Researcher: The target is tRNA 2-thiouridine synthesizing protein A from Corynebacterium renale, or possibly one domain of it. The site centres on a strand, its flanking loops and part of a helix.

The target sequence is: MHHDGVDKQPVTPPKFHYEWLGGELSCGELLLKLKGVMEENLQPGQIIKMVTGDPGAFIDVPAWCGLTGHELMLRDGHDYYIRFLPHTKGA

The starting nanobody is: QVQLQESGGGLVQAGGSLRLSCAASGRTSSIAAMGWFRQAPGKEREFVATIAWLSGSTYYTDSVKGRFTISRDNAKNTVYLQMNSLKPDDTAVYYCAAAEGYRPGTFAESKIDYWGQGTQVTVSS

Predicted starting complex, target first:
């Protein structure tokens, strides 16, 4: 009989400075638009909440953050919290 | 593409109430916030109220706080502006607006992606 306890505590999402919904965008188009949105709307160190239903984002966003040097702070379902760190080399 | 359709404008006496509606149609999955602007004759268009689509958080310009209430119906992709205690200074064309991105606490005109046609509100003294 499995224990009914909670396997994980819910993580409190970071406070964000801008929210952007990717809509029907996916893959490279989603990330290219995300880059532009961050550059137009955020100061270095600020956080965007990006909302996307693209199933590829689970893999693509972490990889893109590693490449660009932006920090993926949390993924919570369809919600991606990313700190804008321009001029930071990727790994 | 998103289309916005306003309704509910008209003529009302000072102290009266009016309810505006704005229905969004098309590719609405990208809408992060909706809201209202207004433009009186000879004046610049100004922000009135906004609601963040996912959280439901609301923000108002100071001159309408306590008198106007913005709300949403997610199932109908519709926002409402309940306007109470109307004053002649509230006379304007009211525009529905929608944006794909949202900064908490602000709804800047330069960031609006979609506009409605406007609906006239006239408050007689």
């Amino acid at each position: 009989m499995h224990h009914d306890g909670v396997d994980k505590q819910p993580v409190t999402p970071p406070k964000f400075h801008y929210e952007w919904l990717g809509g029907e965008l996916s893959c490279g188009e989603l990330l290219l638009k995300l880059k532009g949105v961050m550059e137009e709307n955020l100061q270095p160190g600020q956080i965007i909440k990006m909302v996307t239903g693209d199933p590829g984002a689970f893999i693509d966003v972490p990889a893109w953050c590693g490449l660009t040097g932006h920090e993926l702070m949390l993924r919570d379902g369809h919600d991606y919290y990313i700190r804008f760190l321009p001029h930071t080399k990727g790994a | 593409q998103v289309q916005l359709q306003e309704s509910g404008g008209g003529l009302v006496q000072a102290g009266g109430s009016l309810r505006l509606s704005c229905a969004a149609s098309g590719r609405t999955s990208s809408i992060a916030a909706m809201g209202w602007f207004r433009q009186a004759p000879g004046k610049e268009r100004e922000f009135v109220a906004t609601i963040a689509w996912l959280s439901g958080s609301t923000y108002y310009t100071d001159s309408v706080k306590g008198r106007f209430t913005i709300s949403r119906d997610n199932a109908k992709n519709t926002v409402y502006l309940q306007m109470n205690s109307l004053k002649p200074d509230d006379t304007a064309v009211y525009y529905c607006a929608a944006a794909e991105g949202y900064r908490p606490g602000t709804f800047a005109e330069s960031k609006i992606d979609y506009w409605g046609q406007g609906t006239q509100v006239t408050v007689s003294s």

Numbering each chain sequentially, without an antibody scheme, how do they meet?

Modeller: All structures and binding effects here are predictions, and none of these binders has been made or tested. In the binder's CDR3, E100 and Y102 form backbone-to-backbone hydrogen bonds with target L21 and E19, respectively. Binder R103 lies against target Y18 and bonds to the backbone of N41, binder P104 rests on target F16, and binder K111 hydrogen-bonds to N41. CDR2's L54 sits against target L21 and V51, and CDR1's R27 forms a salt bridge with target E24.

Researcher: What does S29→L + Y102→W + P104→W do to the binder?

Modeller: It gives a large predicted loss. Binder S29 only grazes the target, while Y102 and P104 hold target E19 and F16. Two bulky tryptophans may crowd that stretch, but the mutant cannot be placed reliably, and no edit can be blamed alone.

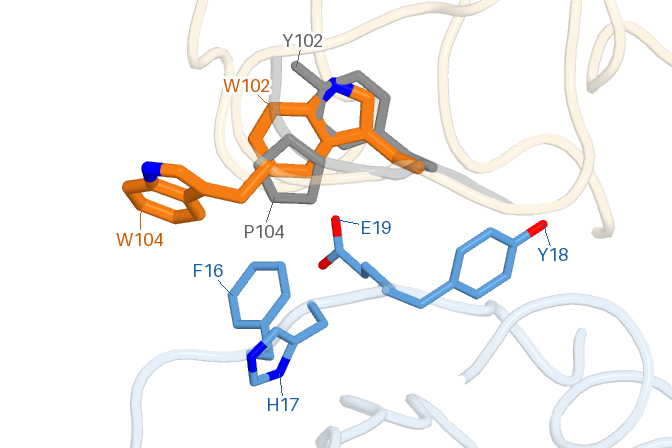
Binder P104→W and Y102→W near target F16, H17, Y18 and E19, with old side chains gray, new ones orange and target residues blue. Only one of the repeated predictions is pictured each time, with dashes for its possible hydrogen bonds; a bond that most other predictions lack is treated as absent in the text.

Researcher: And S30→I + A32→R + G101→M?

Modeller: Computed binding goes down sharply. These small binder residues skim the target, S30 and A32 near L21 and G101 along Y18 to W20. Enlarging them together leaves no dependable pose, perhaps because the loops can no longer approach the strand.

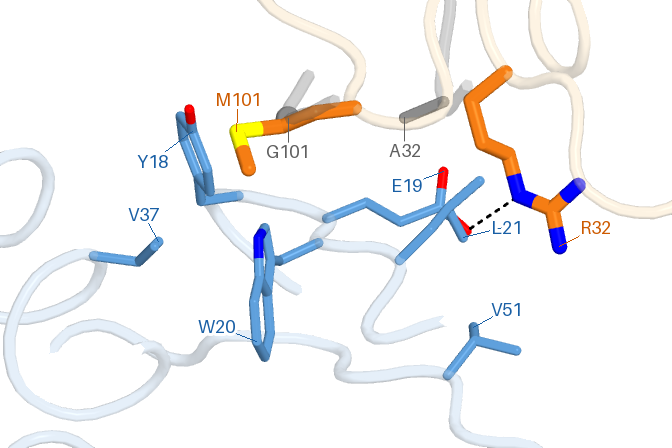
Binder G101→M and A32→R beside target Y18, E19, W20 and L21.

Researcher: How about I31→D + E100→Y + R103→P?

Modeller: That mutant is a far poorer predicted binder, with no settled placement. Proline lacks the reach and hydrogen-bond donors that arginine offers target Y18 and N41, and aspartate would put a charge near hydrophobic target L21. Either could matter, as could the tyrosine at 100.

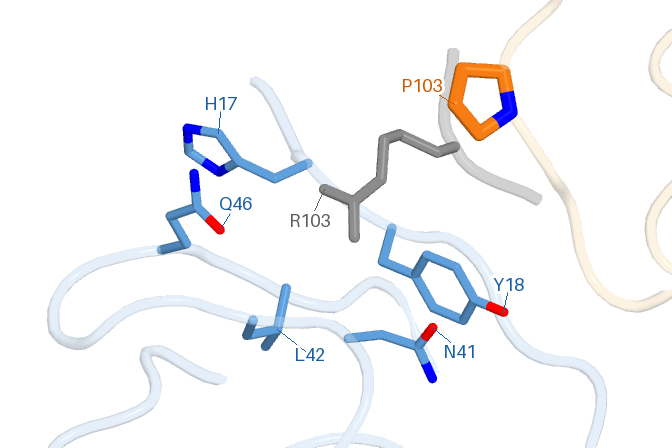
Binder R103→P, overlaid on the earlier pose, near target Y18 and N41.

Researcher: What happens with S30→G + M34→R + E100→D?

Modeller: There is a predicted gain. Binder G30 brushes target L21 and G23 as serine does, and position 34 has no lasting target contact either way. The shorter D100 gives up the backbone bond to target L21 and only skims E19 to L21. These contacts do not explain the gain. All three edits enter the working design, the best so far and the basis for comparison.

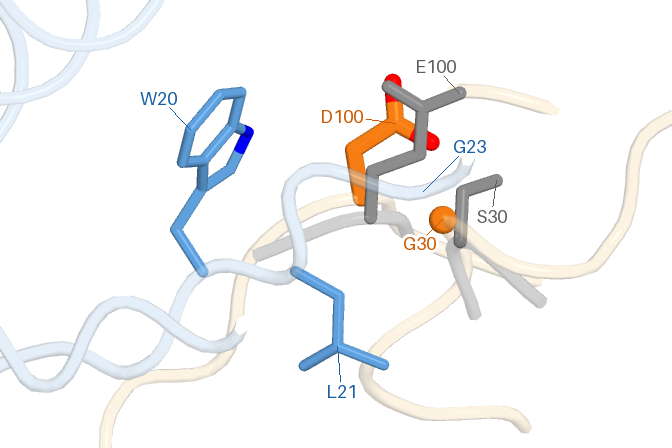
Binder E100→D and S30→G near target W20, L21 and G23.

Researcher: What about Y102→K alone?

Modeller: It is predicted to impair binding severely. Binder Y102 pairs its backbone with target E19, whereas the lysine mutant finds no convincing pose. Lysine has the same backbone groups, so the tyrosine side chain probably helps to seat this part of CDR3.

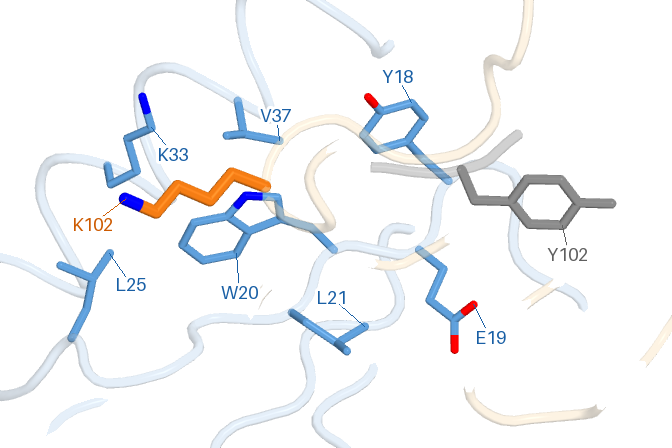
Binder Y102→K, overlaid on the earlier pose, near target Y18, E19 and W20.

Researcher: And Y102→R?

Modeller: This too is a large predicted loss, with no reliable pose to preserve the backbone pairing. A positive charge might seem to suit acidic target E19, yet neither flexible, basic side chain substitutes for the aromatic ring.

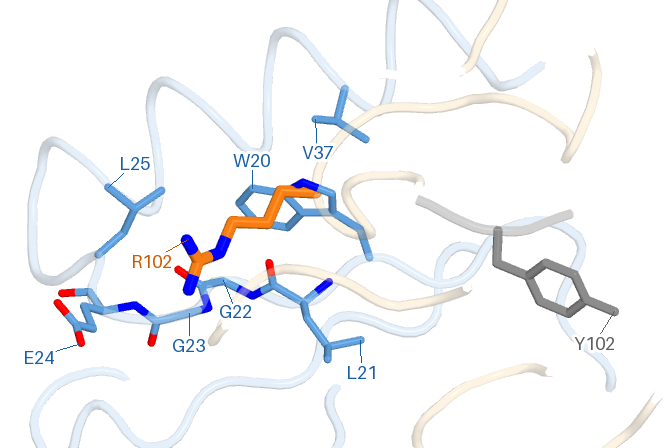
Binder Y102→R, overlaid on the earlier pose, near target W20, L21 and E24.

Researcher: How does S29→I + D100→I + P104→I fare?

Modeller: Computed binding goes far down. In the working design, binder S29 rests against target G23, D100 skims the strand, and P104 meets target F16. The mutant's placement is uncertain. Isoleucine keeps position 104 hydrophobic but removes proline's constraint on the loop, which is one possible cause among three edits.

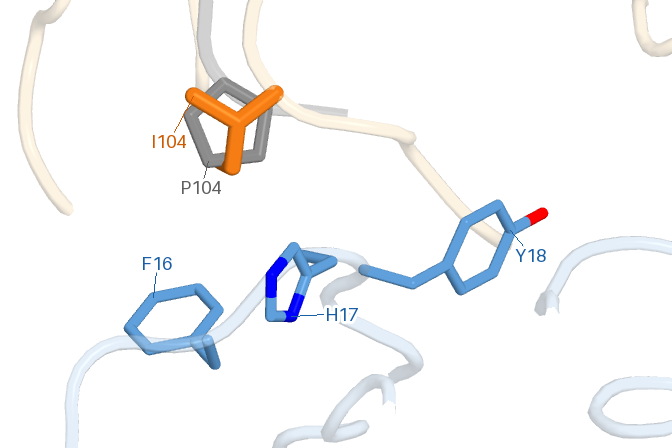
Binder P104→I beside target F16, H17 and Y18.

Researcher: What comes of G30→Y in CDR1?

Modeller: It is predicted to improve binding. Where glycine only brushes the target, tyrosine lies against G22, G23 and L25 and hydrogen-bonds to the backbone of E24. Target glycines leave the backbone exposed, plausibly a good surface for a flat ring. Elsewhere, binder Y102 gains packing against target F16 and E19, and binder R103 gains a hydrogen bond to N41, while the binder's R27 salt bridge and K111 hydrogen bond disappear. Y30 joins the working design.

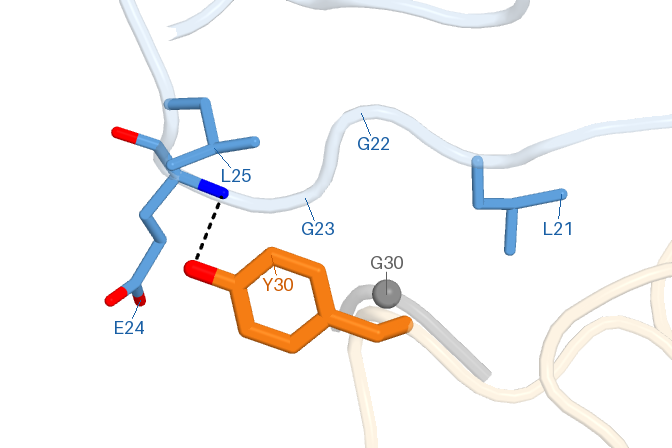
Binder G30→Y beside target G22, G23, E24 and L25.

Researcher: And Y30→F, which removes the hydroxyl?

Modeller: Computed binding is essentially unchanged. Phenylalanine keeps the packing against target G22, G23 and L25 without the bond to E24, suggesting that the ring matters more than the hydroxyl. The working design keeps Y30.

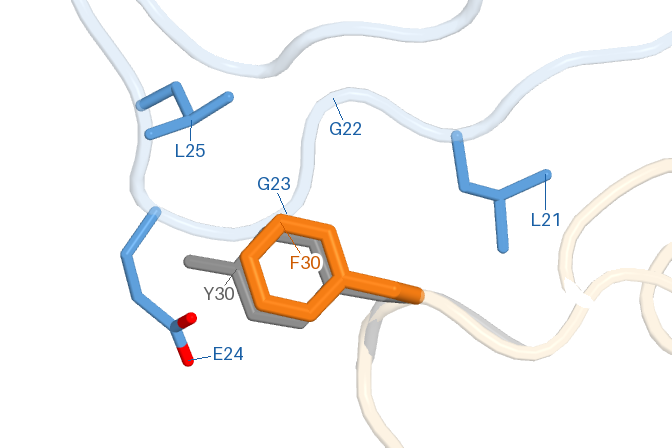
Binder Y30→F beside target G22, G23, E24 and L25.

Researcher: What does Y30→N + I31→L + E109→A do?

Modeller: It makes a better predicted binder. N30 surrenders the ring's packing, L31 grazes target L21 as isoleucine does, and position 109 has no stable target contact before or after. However, binder A32 now packs against L21, D100 regains its backbone bond there, and Y102 adds a hydrogen bond to target E19. Binder Y102 loses its packing with target F16, and R103 its added bond to N41. Closer seating on the strand may outweigh those losses, though no single edit can be credited. All three carry forward.

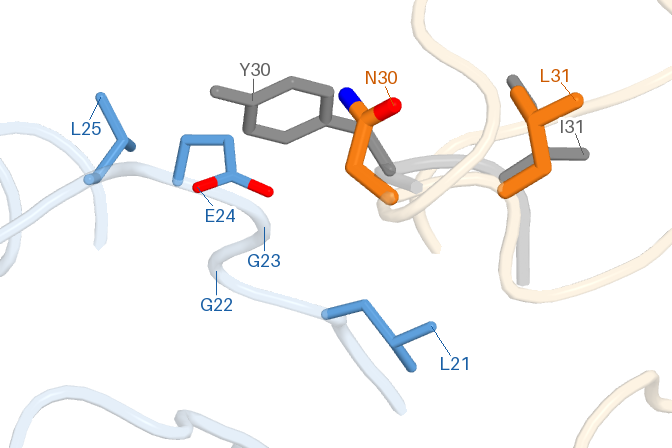
Binder Y30→N and I31→L near target L21, G23 and L25.

Researcher: What about G101→V in CDR3?

Modeller: The predicted loss is large. Binder G101 makes a backbone hydrogen bond to target Y18, between two residues that also bond to the strand. With valine, no credible pose emerges. Its branched side chain probably lacks room, or disfavors a backbone shape that glycine adopts easily.

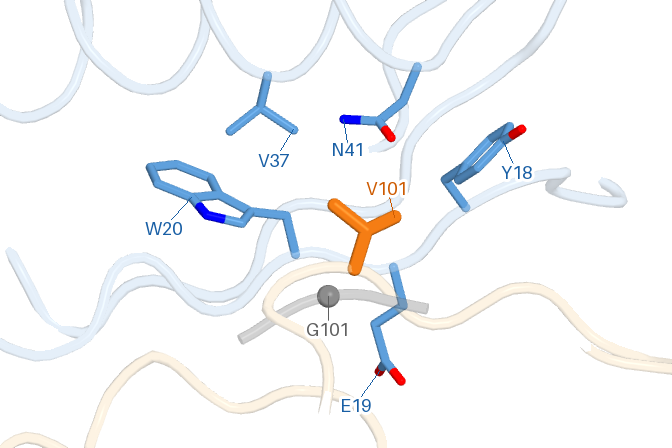
Binder G101→V near target Y18, E19, W20 and V37.

Researcher: And A32→F in CDR1?

Modeller: Computed binding goes down steeply. Alanine's methyl group fits against target L21, while the phenylalanine mutant has no well-defined placement. Both side chains are hydrophobic, so size is the likely problem.

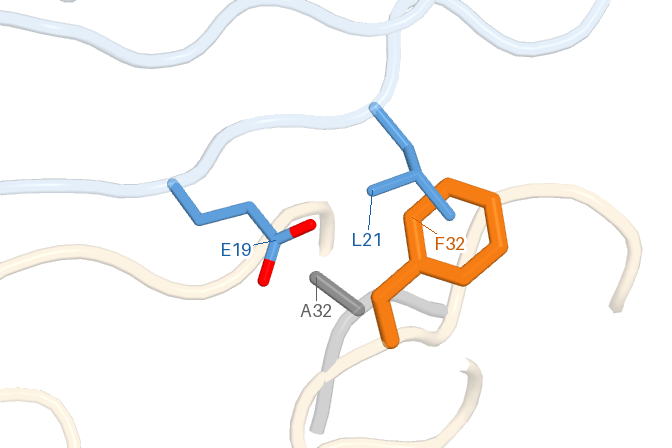
Binder A32→F, overlaid on the earlier pose, beside target E19 and L21.

Researcher: How does Y102→R + R103→P + K111→R turn out?

Modeller: It is a much poorer predicted binder, without a trustworthy pose. The edits replace the binder residues holding target E19, Y18 and N41, including K111, which bonds to N41 again in the working design. Y102→R alone is damaging in an earlier background and may suffice here.

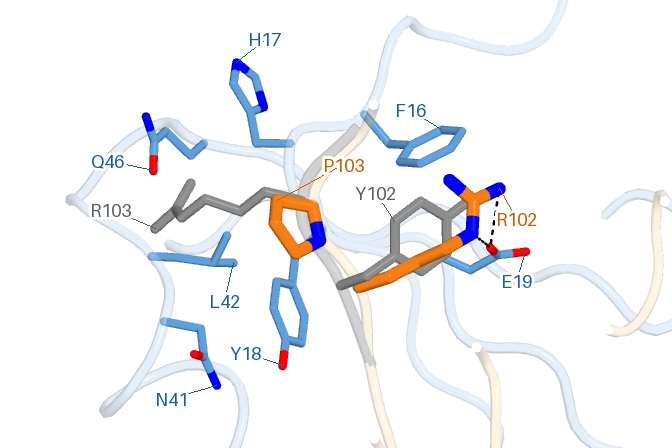
Binder Y102→R and R103→P near target F16, Y18, E19 and N41.

Researcher: What follows from N30→G + D100→H + K111→G?

Modeller: Computed binding goes up. Binder position 30 still brushes target L21 and G23, and H100 keeps the backbone bond to L21. G111 drops the bond to target N41, and binder P104 loses a contact with target H17. Removing a negative charge near a site bearing E19 and E24 might help, but the contacts offer no clear explanation and the edits are not separated. The working design takes all three.

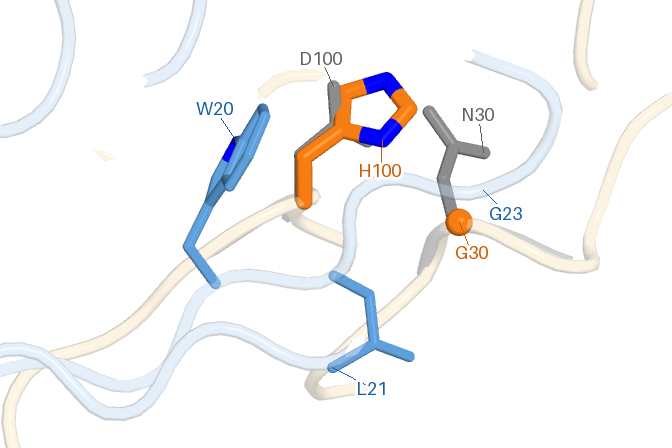
Binder D100→H and N30→G near target W20, L21 and G23.

Researcher: And S29→D + Y102→D + R103→E?

Modeller: That is predicted to impair binding greatly. Binder S29 now hydrogen-bonds to target E24, Y102 engages E19, and R103 lies against Y18 and N41. The mutant cannot be positioned with confidence. Three acidic replacements could be repelled by target E19 and E24, besides sacrificing packing.

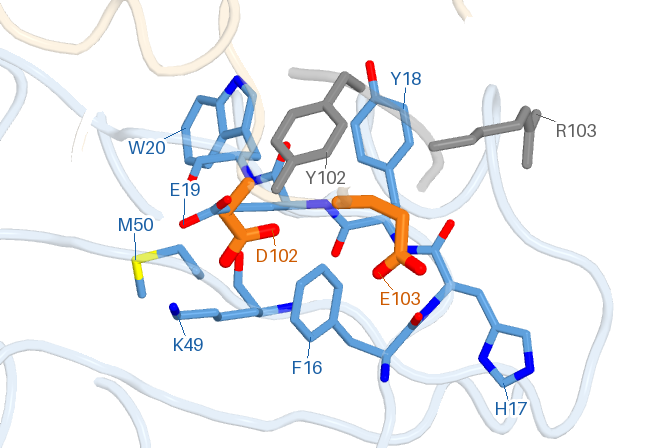
Binder Y102→D and R103→E, overlaid on the earlier pose, near target F16, Y18 and E19.

Researcher: What if L31→I restores the starting residue?

Modeller: Predicted binding stays about level. Either isomer makes only glancing contact with target L21, so the branching seems to matter little. L31 stays.

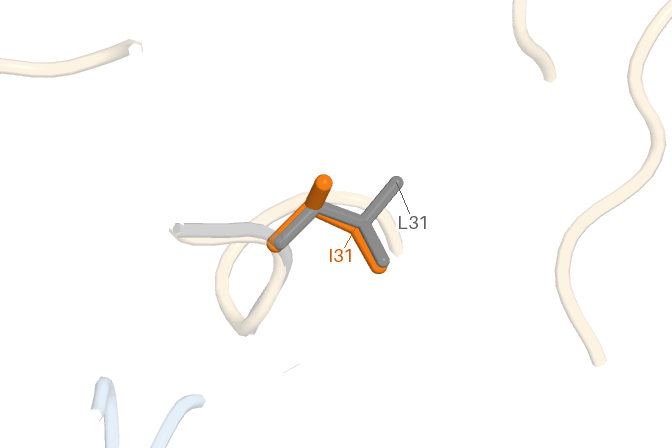
Binder L31→I, with no target residue close enough to be drawn.

Researcher: How about L54→V + G101→L + Y102→F?

Modeller: It brings a large predicted loss and no clear pose. Valine shortens the binder's reach toward target L21 and V51, and phenylalanine removes a hydroxyl near target E19. Given valine's effect at 101, leucine there is a strong suspect, but its share is not isolated.

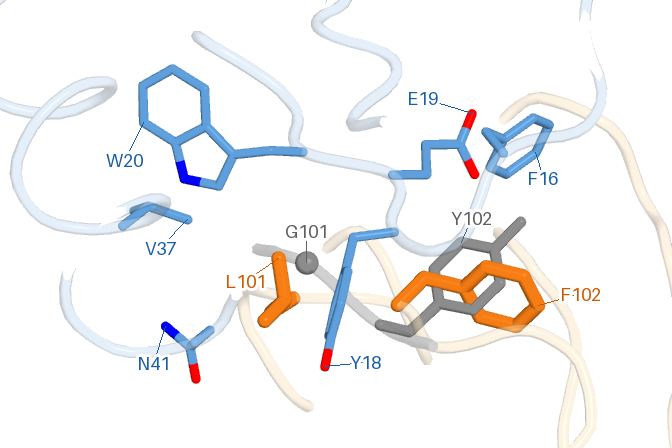
Binder Y102→F and G101→L near target F16, Y18, E19 and W20.

Researcher: What does R27→G do?

Modeller: It leaves computed binding much the same. Binder R27 by now only grazes target E24, so there is probably little to lose. Glycine makes no lasting contact, and binder R103 also loses its packing against target N41. The working design retains R27.

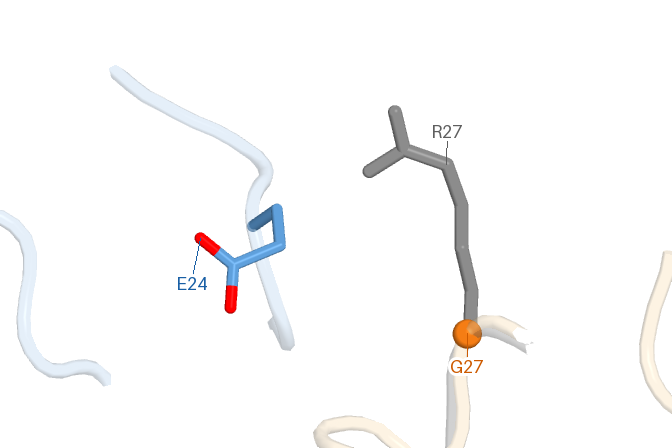
Binder R27→G near target E24.

Researcher: And L54→I in CDR2?

Modeller: There is no appreciable predicted change. Isoleucine covers target L21 and V51 as leucine does, consistent with a hydrophobic patch that accepts either shape. L54 stays.

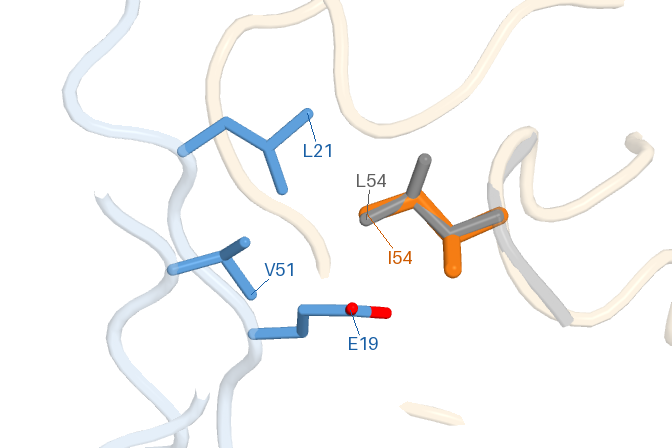
Binder L54→I near target E19, L21 and V51.

Researcher: Which design is best overall?

Modeller: The working design, carrying S30→G + I31→L + M34→R + E100→H + E109→A + K111→G. It is a far better predicted binder than the start, and its interface is modelled with confidence.

Its sequence is: QVQLQESGGGLVQAGGSLRLSCAASGRTSGLAARGWFRQAPGKEREFVATIAWLSGSTYYTDSVKGRFTISRDNAKNTVYLQMNSLKPDDTAVYYCAAAHGYRPGTFAASGIDYWGQGTQVTVSS

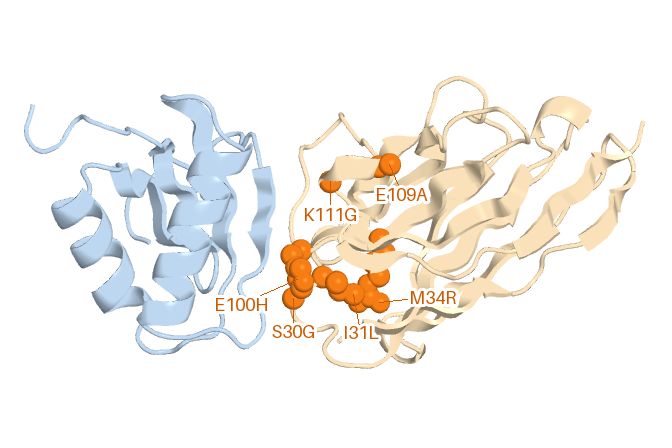
The final complex, with the target pale blue, the binder pale orange and side chains that differ from the start as orange spheres.

Researcher: So what does this target want from a binder?

Modeller: The predictions favor a CDR3 that lies closely along the target strand, with binder positions 100, 101 and 102 bonding through their backbones to L21, Y18 and E19. The clearest preferences are glycine at 101 and tyrosine at 102, whereas glutamate, aspartate and histidine can all make the bond at 100. Binder R103 supplies a long, hydrogen-bonding side chain for target Y18 and N41, and P104 a compact ring for F16, although neither is ever edited alone.

Around target L21, they favor a small alanine at binder 32 and leucine or isoleucine at 54. Binder S29 offers target E24 a hydrogen bond. An aromatic ring at 30 helps in one background, but the best design does without it, as it does without the starting R27 salt bridge and K111 hydrogen bond.

They disfavor added bulk at 32 or 101 and basic residues at 102. On the weaker evidence of combined edits, they also argue against proline at 103 and acidic residues at 29, 102 and 103.